A minibinder and its interface with an Enterobacterales toxin

The starting design is a helical minibinder of 93 residues that rests its second, fourth and fifth helices against the target, a toxin from Enterobacterales. All structures here are computed models, and the binding outcomes are predictions drawn from them, not measurements.

The target, which may be one domain of the toxin: MYKLSGKAVEDFRGIYDYTLGKFGEEQADRYTDSLGIFLDTLSQMPEIGQDYDAIPEVKKIAFRFHTVYYVIRVDDILIARILHQLMEPRRHW

The starting binder: SRLEAALAGFTPGQQEFVRKLLARILKNRGVDNPSDDAKARVLEQLAADPRIGEIIRELAALGVLVSRGEASAEAQDRFARLHRIVMEAARRQ

Structure prediction before any mutation:
């Protein structure tokens, strides 16, 4: 089970809106549906991500053109951010 | 150990992935610190179906790529599908 932080909710919507504007509705739906499935899969094996050096308890993992930053909690994972791979993470935290 | 023998055909990275997979399956069954013997029994039970055994091999190879951020979009989609198949098979046992 995963939960999105307030900023991650905004990140997710921004991904949809960007993809919709650039590639159309079909691609936006497909990408964000795949992202949702990936986040669910990640919640079932959260240990597969790498440690994010800048913040000790945060893990990161790539999904296509984005990096998912998340924290493992007792009963779930918290998705902290979903940032494009070309962005500087520190500027957006 | 029995688990080490069962994993000998995997690369070290794939072994690490399969250990995490088996630990998650056992945690879902209420076992928080599973022994290597418990993990080996789960793997043997799953691989008793040769199709599931082959799926676990492919899943482990994909899991290494996903963990390292090296998986293509197609590999990530296939990883999620194969993970679901294995977890469903584990639920039925």
């Amino acid at each position: 089970m995963y939960k999105l932080s307030g900023k991650a909710v905004e990140d997710f919507r921004g991904i949809y809106d960007y993809t919709l504007g650039k590639f159309g509705e079909e691609q936006a739906d497909r990408y964000t549906d795949s992202l949702g499935i990936f986040l669910d899969t990640l919640s079932q094996m959260p240990e597969i991500g790498q440690d994010y050096d800048a913040i000790p308890e945060v893990k990161k993992i790539a999904f296509r053109f984005h990096t998912v930053y998340y924290v493992i909690r007792v009963d779930d994972i918290l998705i902290a951010r979903i940032l494009h791979q070309l962005m500087e993470p520190r500027r957006h935290w | 150990s029995r688990l080490e023998a069962a994993l000998a055909g995997f690369t070290p990275g794939q072994q690490e992935f399969v250990r995490k997979l088996l630990a998650r399956i056992l945690k879902n069954r209420g076992v928080d610190n599973p022994s290597d013997d418990a993990k080996a029994r789960v793997l043997e039970q799953l691989a008793a179906d040769p199709r599931i055994g082959e799926i676990i091999r492919e899943l482990a190879a994909l899991g290494v790529l996903v963990s390292r951020g090296e998986a293509s979009a197609e590999a990530q989609d296939r990883f999620a599908r194969l993970h679901r198949i294995v977890m469903e098979a584990a639920r039925r046992q």

On binder helix 2, Phe17 and Leu21 cover target Met45, while Lys20 and Arg24 hydrogen-bond to the target backbone. On helix 4, Val66 meets target Phe38, and Ser67 hydrogen-bonds to target Ile48 and Gln50. Helix 5 sets Ala73, Gln76 and Asp77 against target Arg64, and Phe79 and His83 against target Thr41.

What happens when binder His83, on helix 5, is mutated to Phe? The mutation is predicted to strengthen binding. Both rings lie against target Thr41, Gln44 and Met45, but the more hydrophobic phenylalanine probably suits the methionine and the threonine methyl group better. This variant becomes the parent sequence, the design on which further mutations are made.

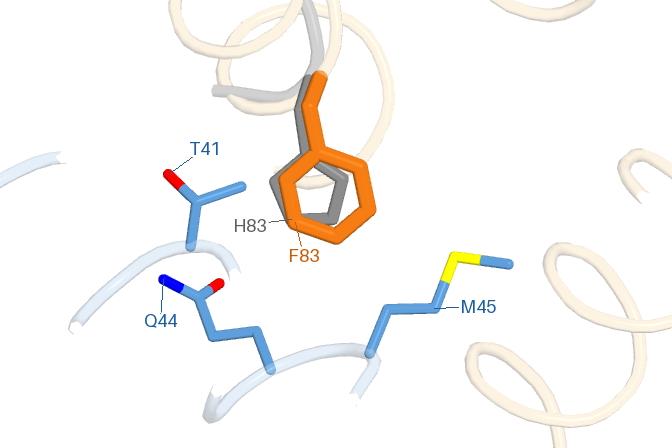
His83 to Phe, with the old side chain gray, the new one orange, and target Thr41, Gln44 and Met45 blue. These views use one predicted model apiece and draw its polar contacts as dashes; a bond that most other predictions lack is treated as absent in the text.

How do Leu59 to Tyr and Ser67 to Glu, both on helix 4, fare together? Predicted affinity is far lower. Leu59 has no lasting target contact, whereas Ser67 hydrogen-bonds to the backbone of target Ile48. The variant cannot be placed reliably on the target. Glutamate cannot donate a hydrogen bond as serine does, though either mutation could be responsible.

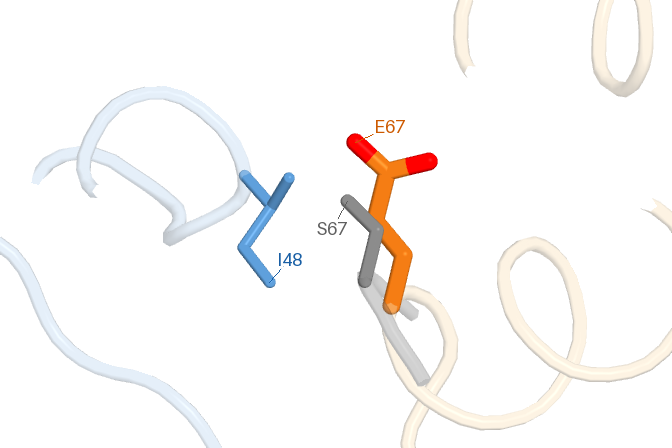
Ser67 to Glu, beside target Ile48.

What does Val66 to Ile do on helix 4? It is predicted to weaken binding greatly. In the parent sequence, Val66 rests on target Ile48. Isoleucine also reaches target Ile61, and binder Asp77 gains a salt bridge to target Arg64, but binder Ser67 loses its bond to the Ile48 backbone. The extra bulk may nudge the helix out of position.

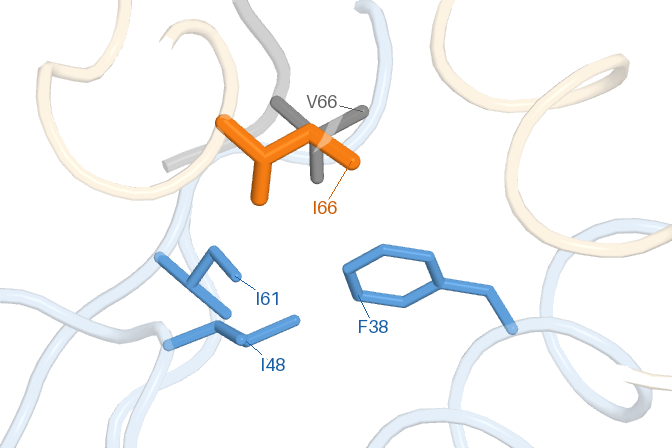
Val66 to Ile, among target Phe38, Ile48 and Ile61.

What about Leu21 to Val, on helix 2? This variant is expected to be a much weaker binder. Both residues touch target Met45, so the contacts alone do not explain the loss. The shorter valine, branched close to the backbone, may cover the methionine less well.

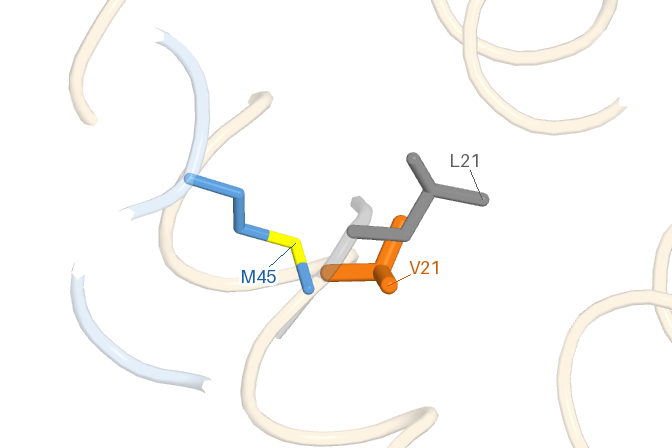
Leu21 to Val, next to target Met45.

What comes of pairing Arg24 to Gln with Phe83 to Glu? The pair is far inferior by the score. In the parent sequence, Arg24 forms a salt bridge with target Glu47 and Phe83 covers target Thr41, Gln44 and Met45; the variant has no dependable placement. A charge beside the methionine is plausibly costly, but the two mutations are not tested separately.

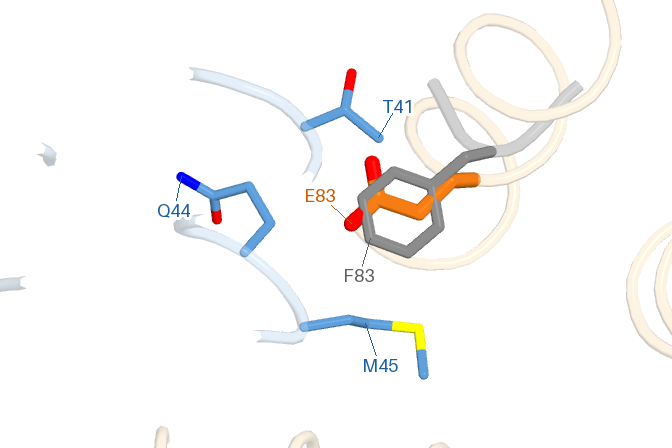
Phe83 to Glu, with target Thr41, Gln44 and Met45.

How does the binder respond to Val66 to Arg? Predicted affinity is much lower. Valine sits against target Ile48, and with arginine the model finds no convincing arrangement of the complex. A long, charged side chain probably fits poorly in this hydrophobic spot.

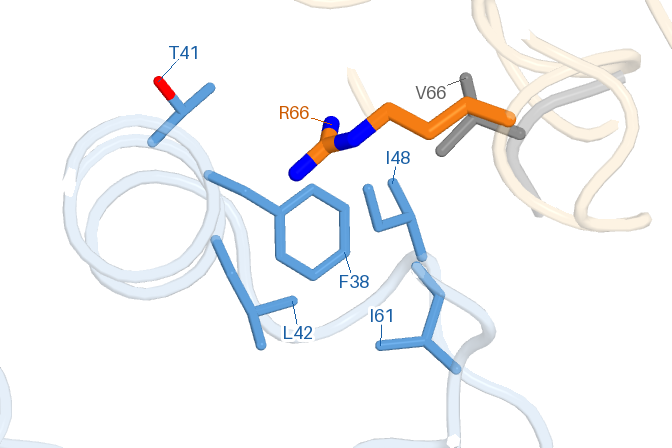
Val66 to Arg, among target Phe38, Thr41, Leu42, Ile48 and Ile61.

What if Val66 to Ile comes with Ala73 to Asp, on helix 5? The combination is predicted to weaken binding. Ile66 again touches target Ile61 as well as Ile48. Where Ala73 simply rests on target Arg64, Asp73 adds a salt bridge, as does binder Asp77. However, binder Lys20 and Arg24 lose their bonds to target Glu47, and Leu21 leaves target Met45. The drop is smaller than with Ile66 alone, so the aspartate may partly compensate.

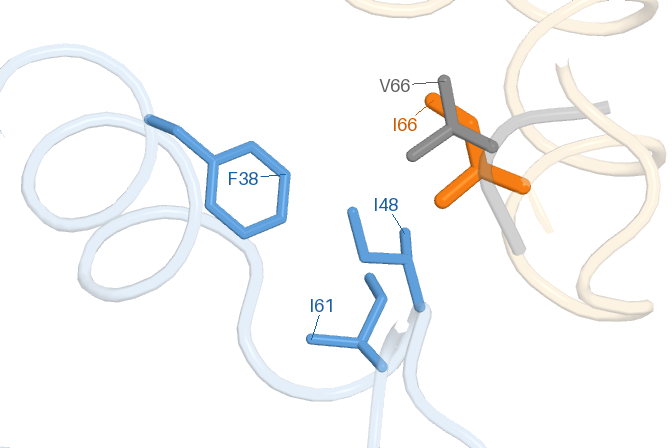
Val66 to Ile, with target Phe38, Ile48 and Ile61.

What is the effect of Ser1 to Asn with Ala80 to Val? The variant is expected to be a stronger binder, and it becomes the parent sequence, retaining Phe83. Position 1, in a loop, has no stable target contact either way. On helix 5, Ala80 only grazes target Ile37 and Thr41, whereas valine settles against Thr41. Binder Phe79 gives up that threonine, and Asp77 gains a salt bridge to target Arg64. Valine may fill a small gap, although its effect is not isolated.

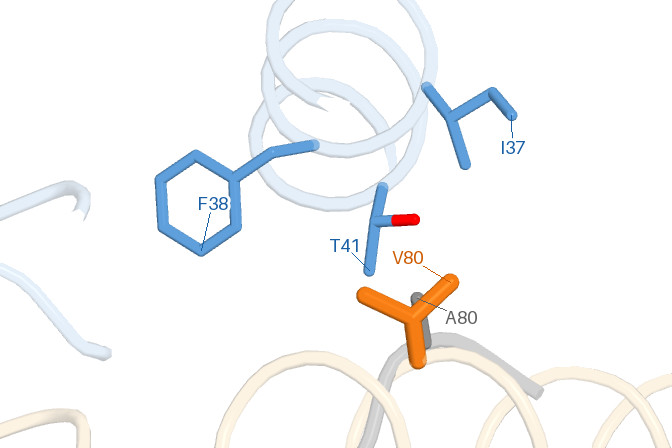
Ala80 to Val, near target Ile37, Phe38 and Thr41.

How do Lys20 to Val and Leu21 to Glu work out on helix 2? Together they are predicted to weaken binding sharply. Lys20 normally bonds to the backbone of target Glu47 and Leu21 lies on target Met45, but the variant's position is too uncertain to assign contacts. One possible cause is the charge replacing a hydrophobic partner of the methionine.

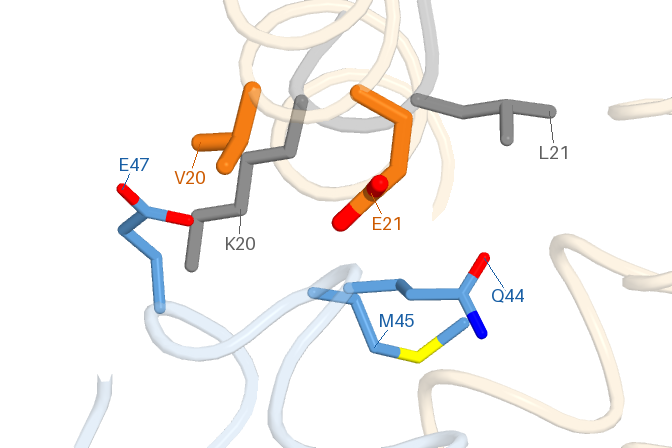
Lys20 to Val and Leu21 to Glu, with target Gln44, Met45 and Glu47.

What follows from Val80 to Tyr? The result is far inferior by the score. Tyrosine still touches target Thr41, but binder Val66 shifts from target Phe38 to Ile61, and binder Ser67 and Gln76 lose their bonds to the target backbone at Ile48 and Ala62, respectively. The large ring seems to displace neighboring parts of the interface.

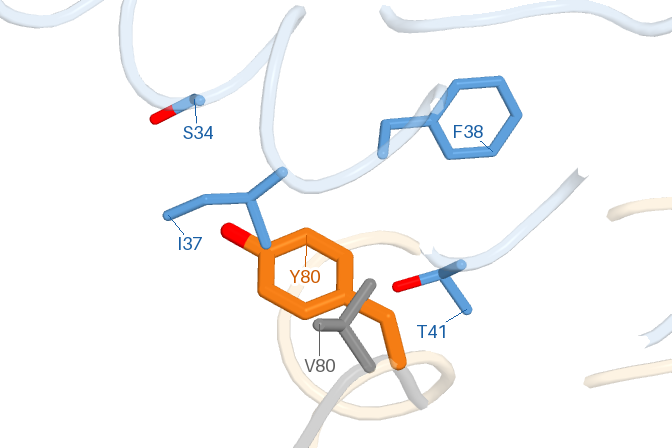
Val80 to Tyr, beside target Ser34, Ile37, Phe38 and Thr41.

What does the charge reversal Lys20 to Glu bring? Predicted affinity is about the same, and the parent sequence stays. Glutamate lacks lysine's bond to the backbone of target Glu47, but lies against that residue and Met45. Binder Arg24 also loses its salt bridge to Glu47, suggesting that these polar links add little.

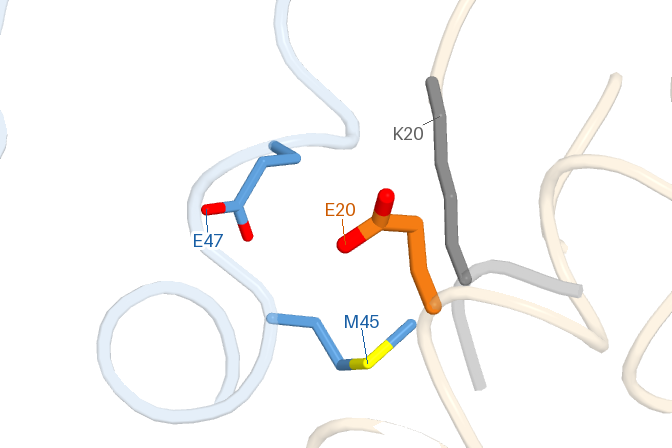
Lys20 to Glu, near target Met45 and Glu47.

How does Ser67 to Trp fare alongside Val80 to Tyr? This is expected to be a far weaker binder. In the parent sequence, Ser67 bonds to target Ile48 and Gln50, and Val80 meets target Thr41. With two bulky rings, no trustworthy complex emerges. Tyr80 is already costly alone, so tryptophan's share is unclear.

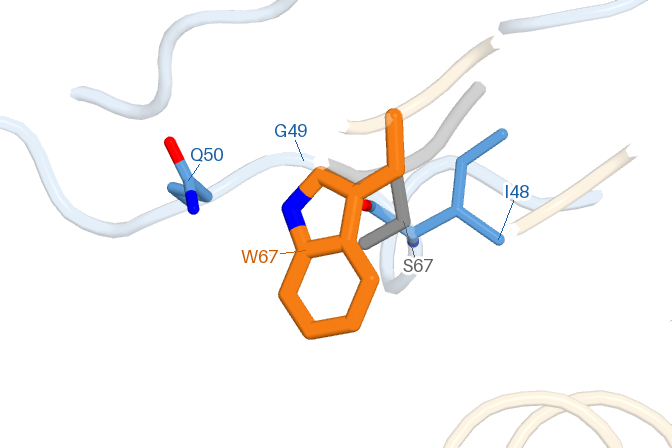
Ser67 to Trp, with target Ile48, Gly49 and Gln50.

What about Phe17 to Leu with Arg24 to Ala, both on helix 2? The variant is level by the score and is not kept. Leucine preserves phenylalanine's contacts with target Met45 and Ile48. Alanine only brushes target Gln44 and lacks arginine's salt bridge to Glu47, while binder Leu21 slips off Met45. The salt bridge again appears dispensable.

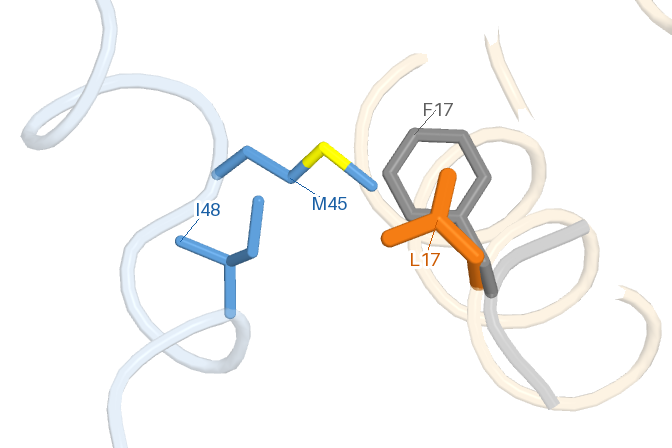
Phe17 to Leu, against target Met45 and Ile48.

What does Ala73 to Asp do alone? Predicted binding is essentially unchanged, so alanine stays. Both residues touch target Arg64, this time without a salt bridge from Asp73, and binder Val66 loses contact with target Phe38. A nearby opposite charge does not guarantee a gain.

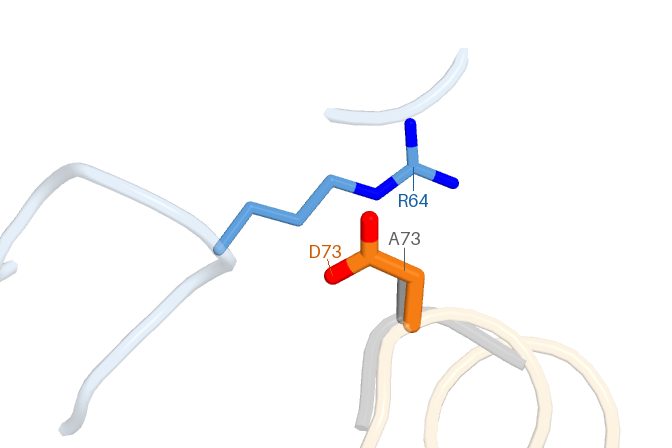
Ala73 to Asp, beside target Arg64.

How does Leu21 to Ile compare with the parent sequence? Its predicted affinity is lower. Contact with target Met45 persists, leaving no obvious explanation. Isoleucine, like valine, branches near the backbone, which may suit this helical position less well than leucine's shape.

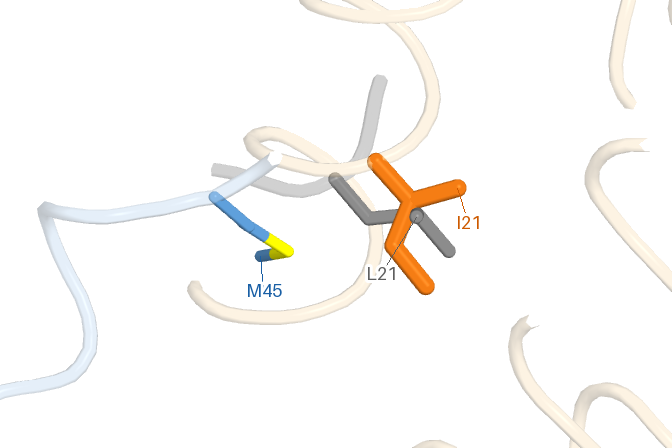
Leu21 to Ile, next to target Met45.

What happens with Arg84 to Ser, on helix 5? The variant is expected to bind about as well, and is not carried forward. Arginine only skims target Ile37 and serine makes no persistent contact, so there is probably little to lose.

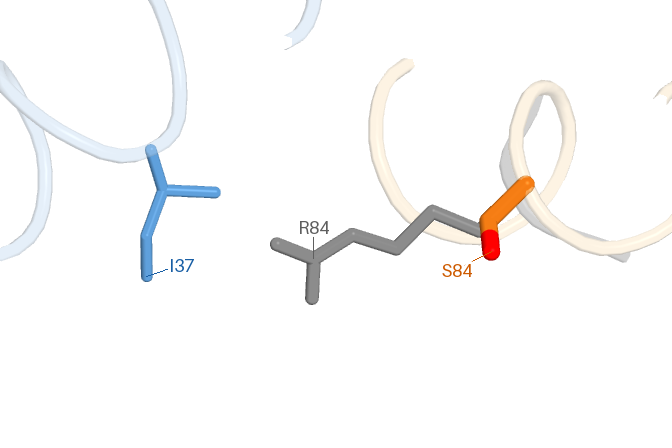
Arg84 to Ser, near target Ile37.

What results from Lys20 to Val with Arg84 to Met? Predicted affinity hardly moves, and the parent sequence stands. Valine gives up the backbone bond to target Glu47 but lies against it and Met45. Position 84 trades a glancing touch on target Ile37 for one on Thr41. Tolerance of Val20 here points to Glu21 as the likelier cause of the earlier loss.

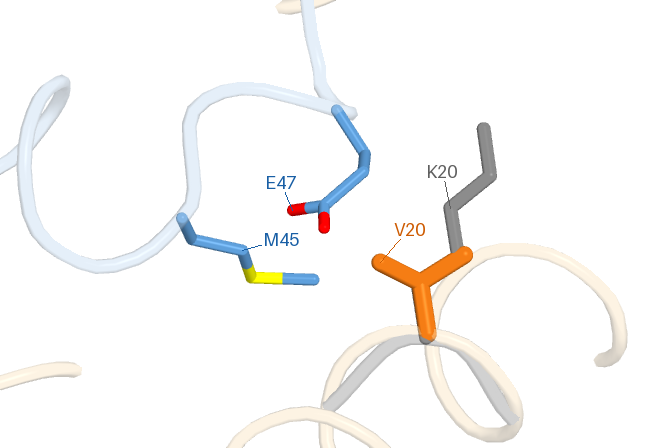
Lys20 to Val, with target Met45 and Glu47.

The best design overall carries Ser1 to Asn, Ala80 to Val and His83 to Phe. It is predicted to bind far more strongly than the starting design, and its interface is modeled with confidence.

Its sequence: NRLEAALAGFTPGQQEFVRKLLARILKNRGVDNPSDDAKARVLEQLAADPRIGEIIRELAALGVLVSRGEASAEAQDRFVRLFRIVMEAARRQ

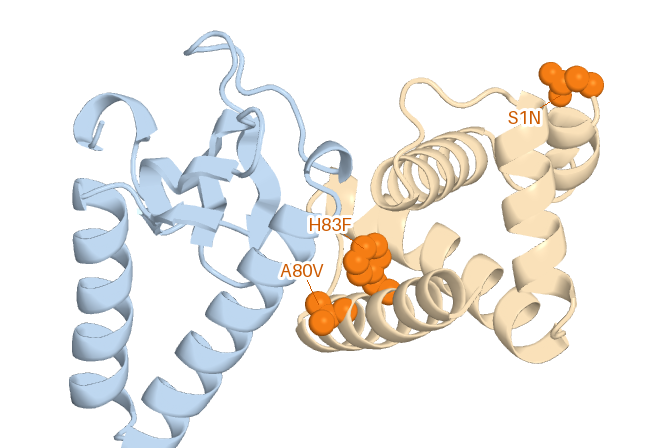
The whole final complex, with the target pale blue, the binder pale orange and the side chains that differ from the start as orange spheres.

The predictions favor closely fitted hydrophobic cover over target Thr41, Met45 and Ile48. On the binder, that means phenylalanine at 83, leucine at 21, valine at 66 and probably at 80, and phenylalanine or leucine at 17, with the untested Phe79 also on Ile48. The best model keeps binder Ser67 and Gln76 bonded to the target backbone and Asp77 paired with target Arg64, though none is mutated alone. Binder positions 20, 24, 73 and 84 accept some change. The predictions argue against larger side chains at 66 and 80, valine or isoleucine at 21, and, less certainly because the mutations come in pairs, glutamate at 21 or 83 and a bulky or charged replacement for Ser67.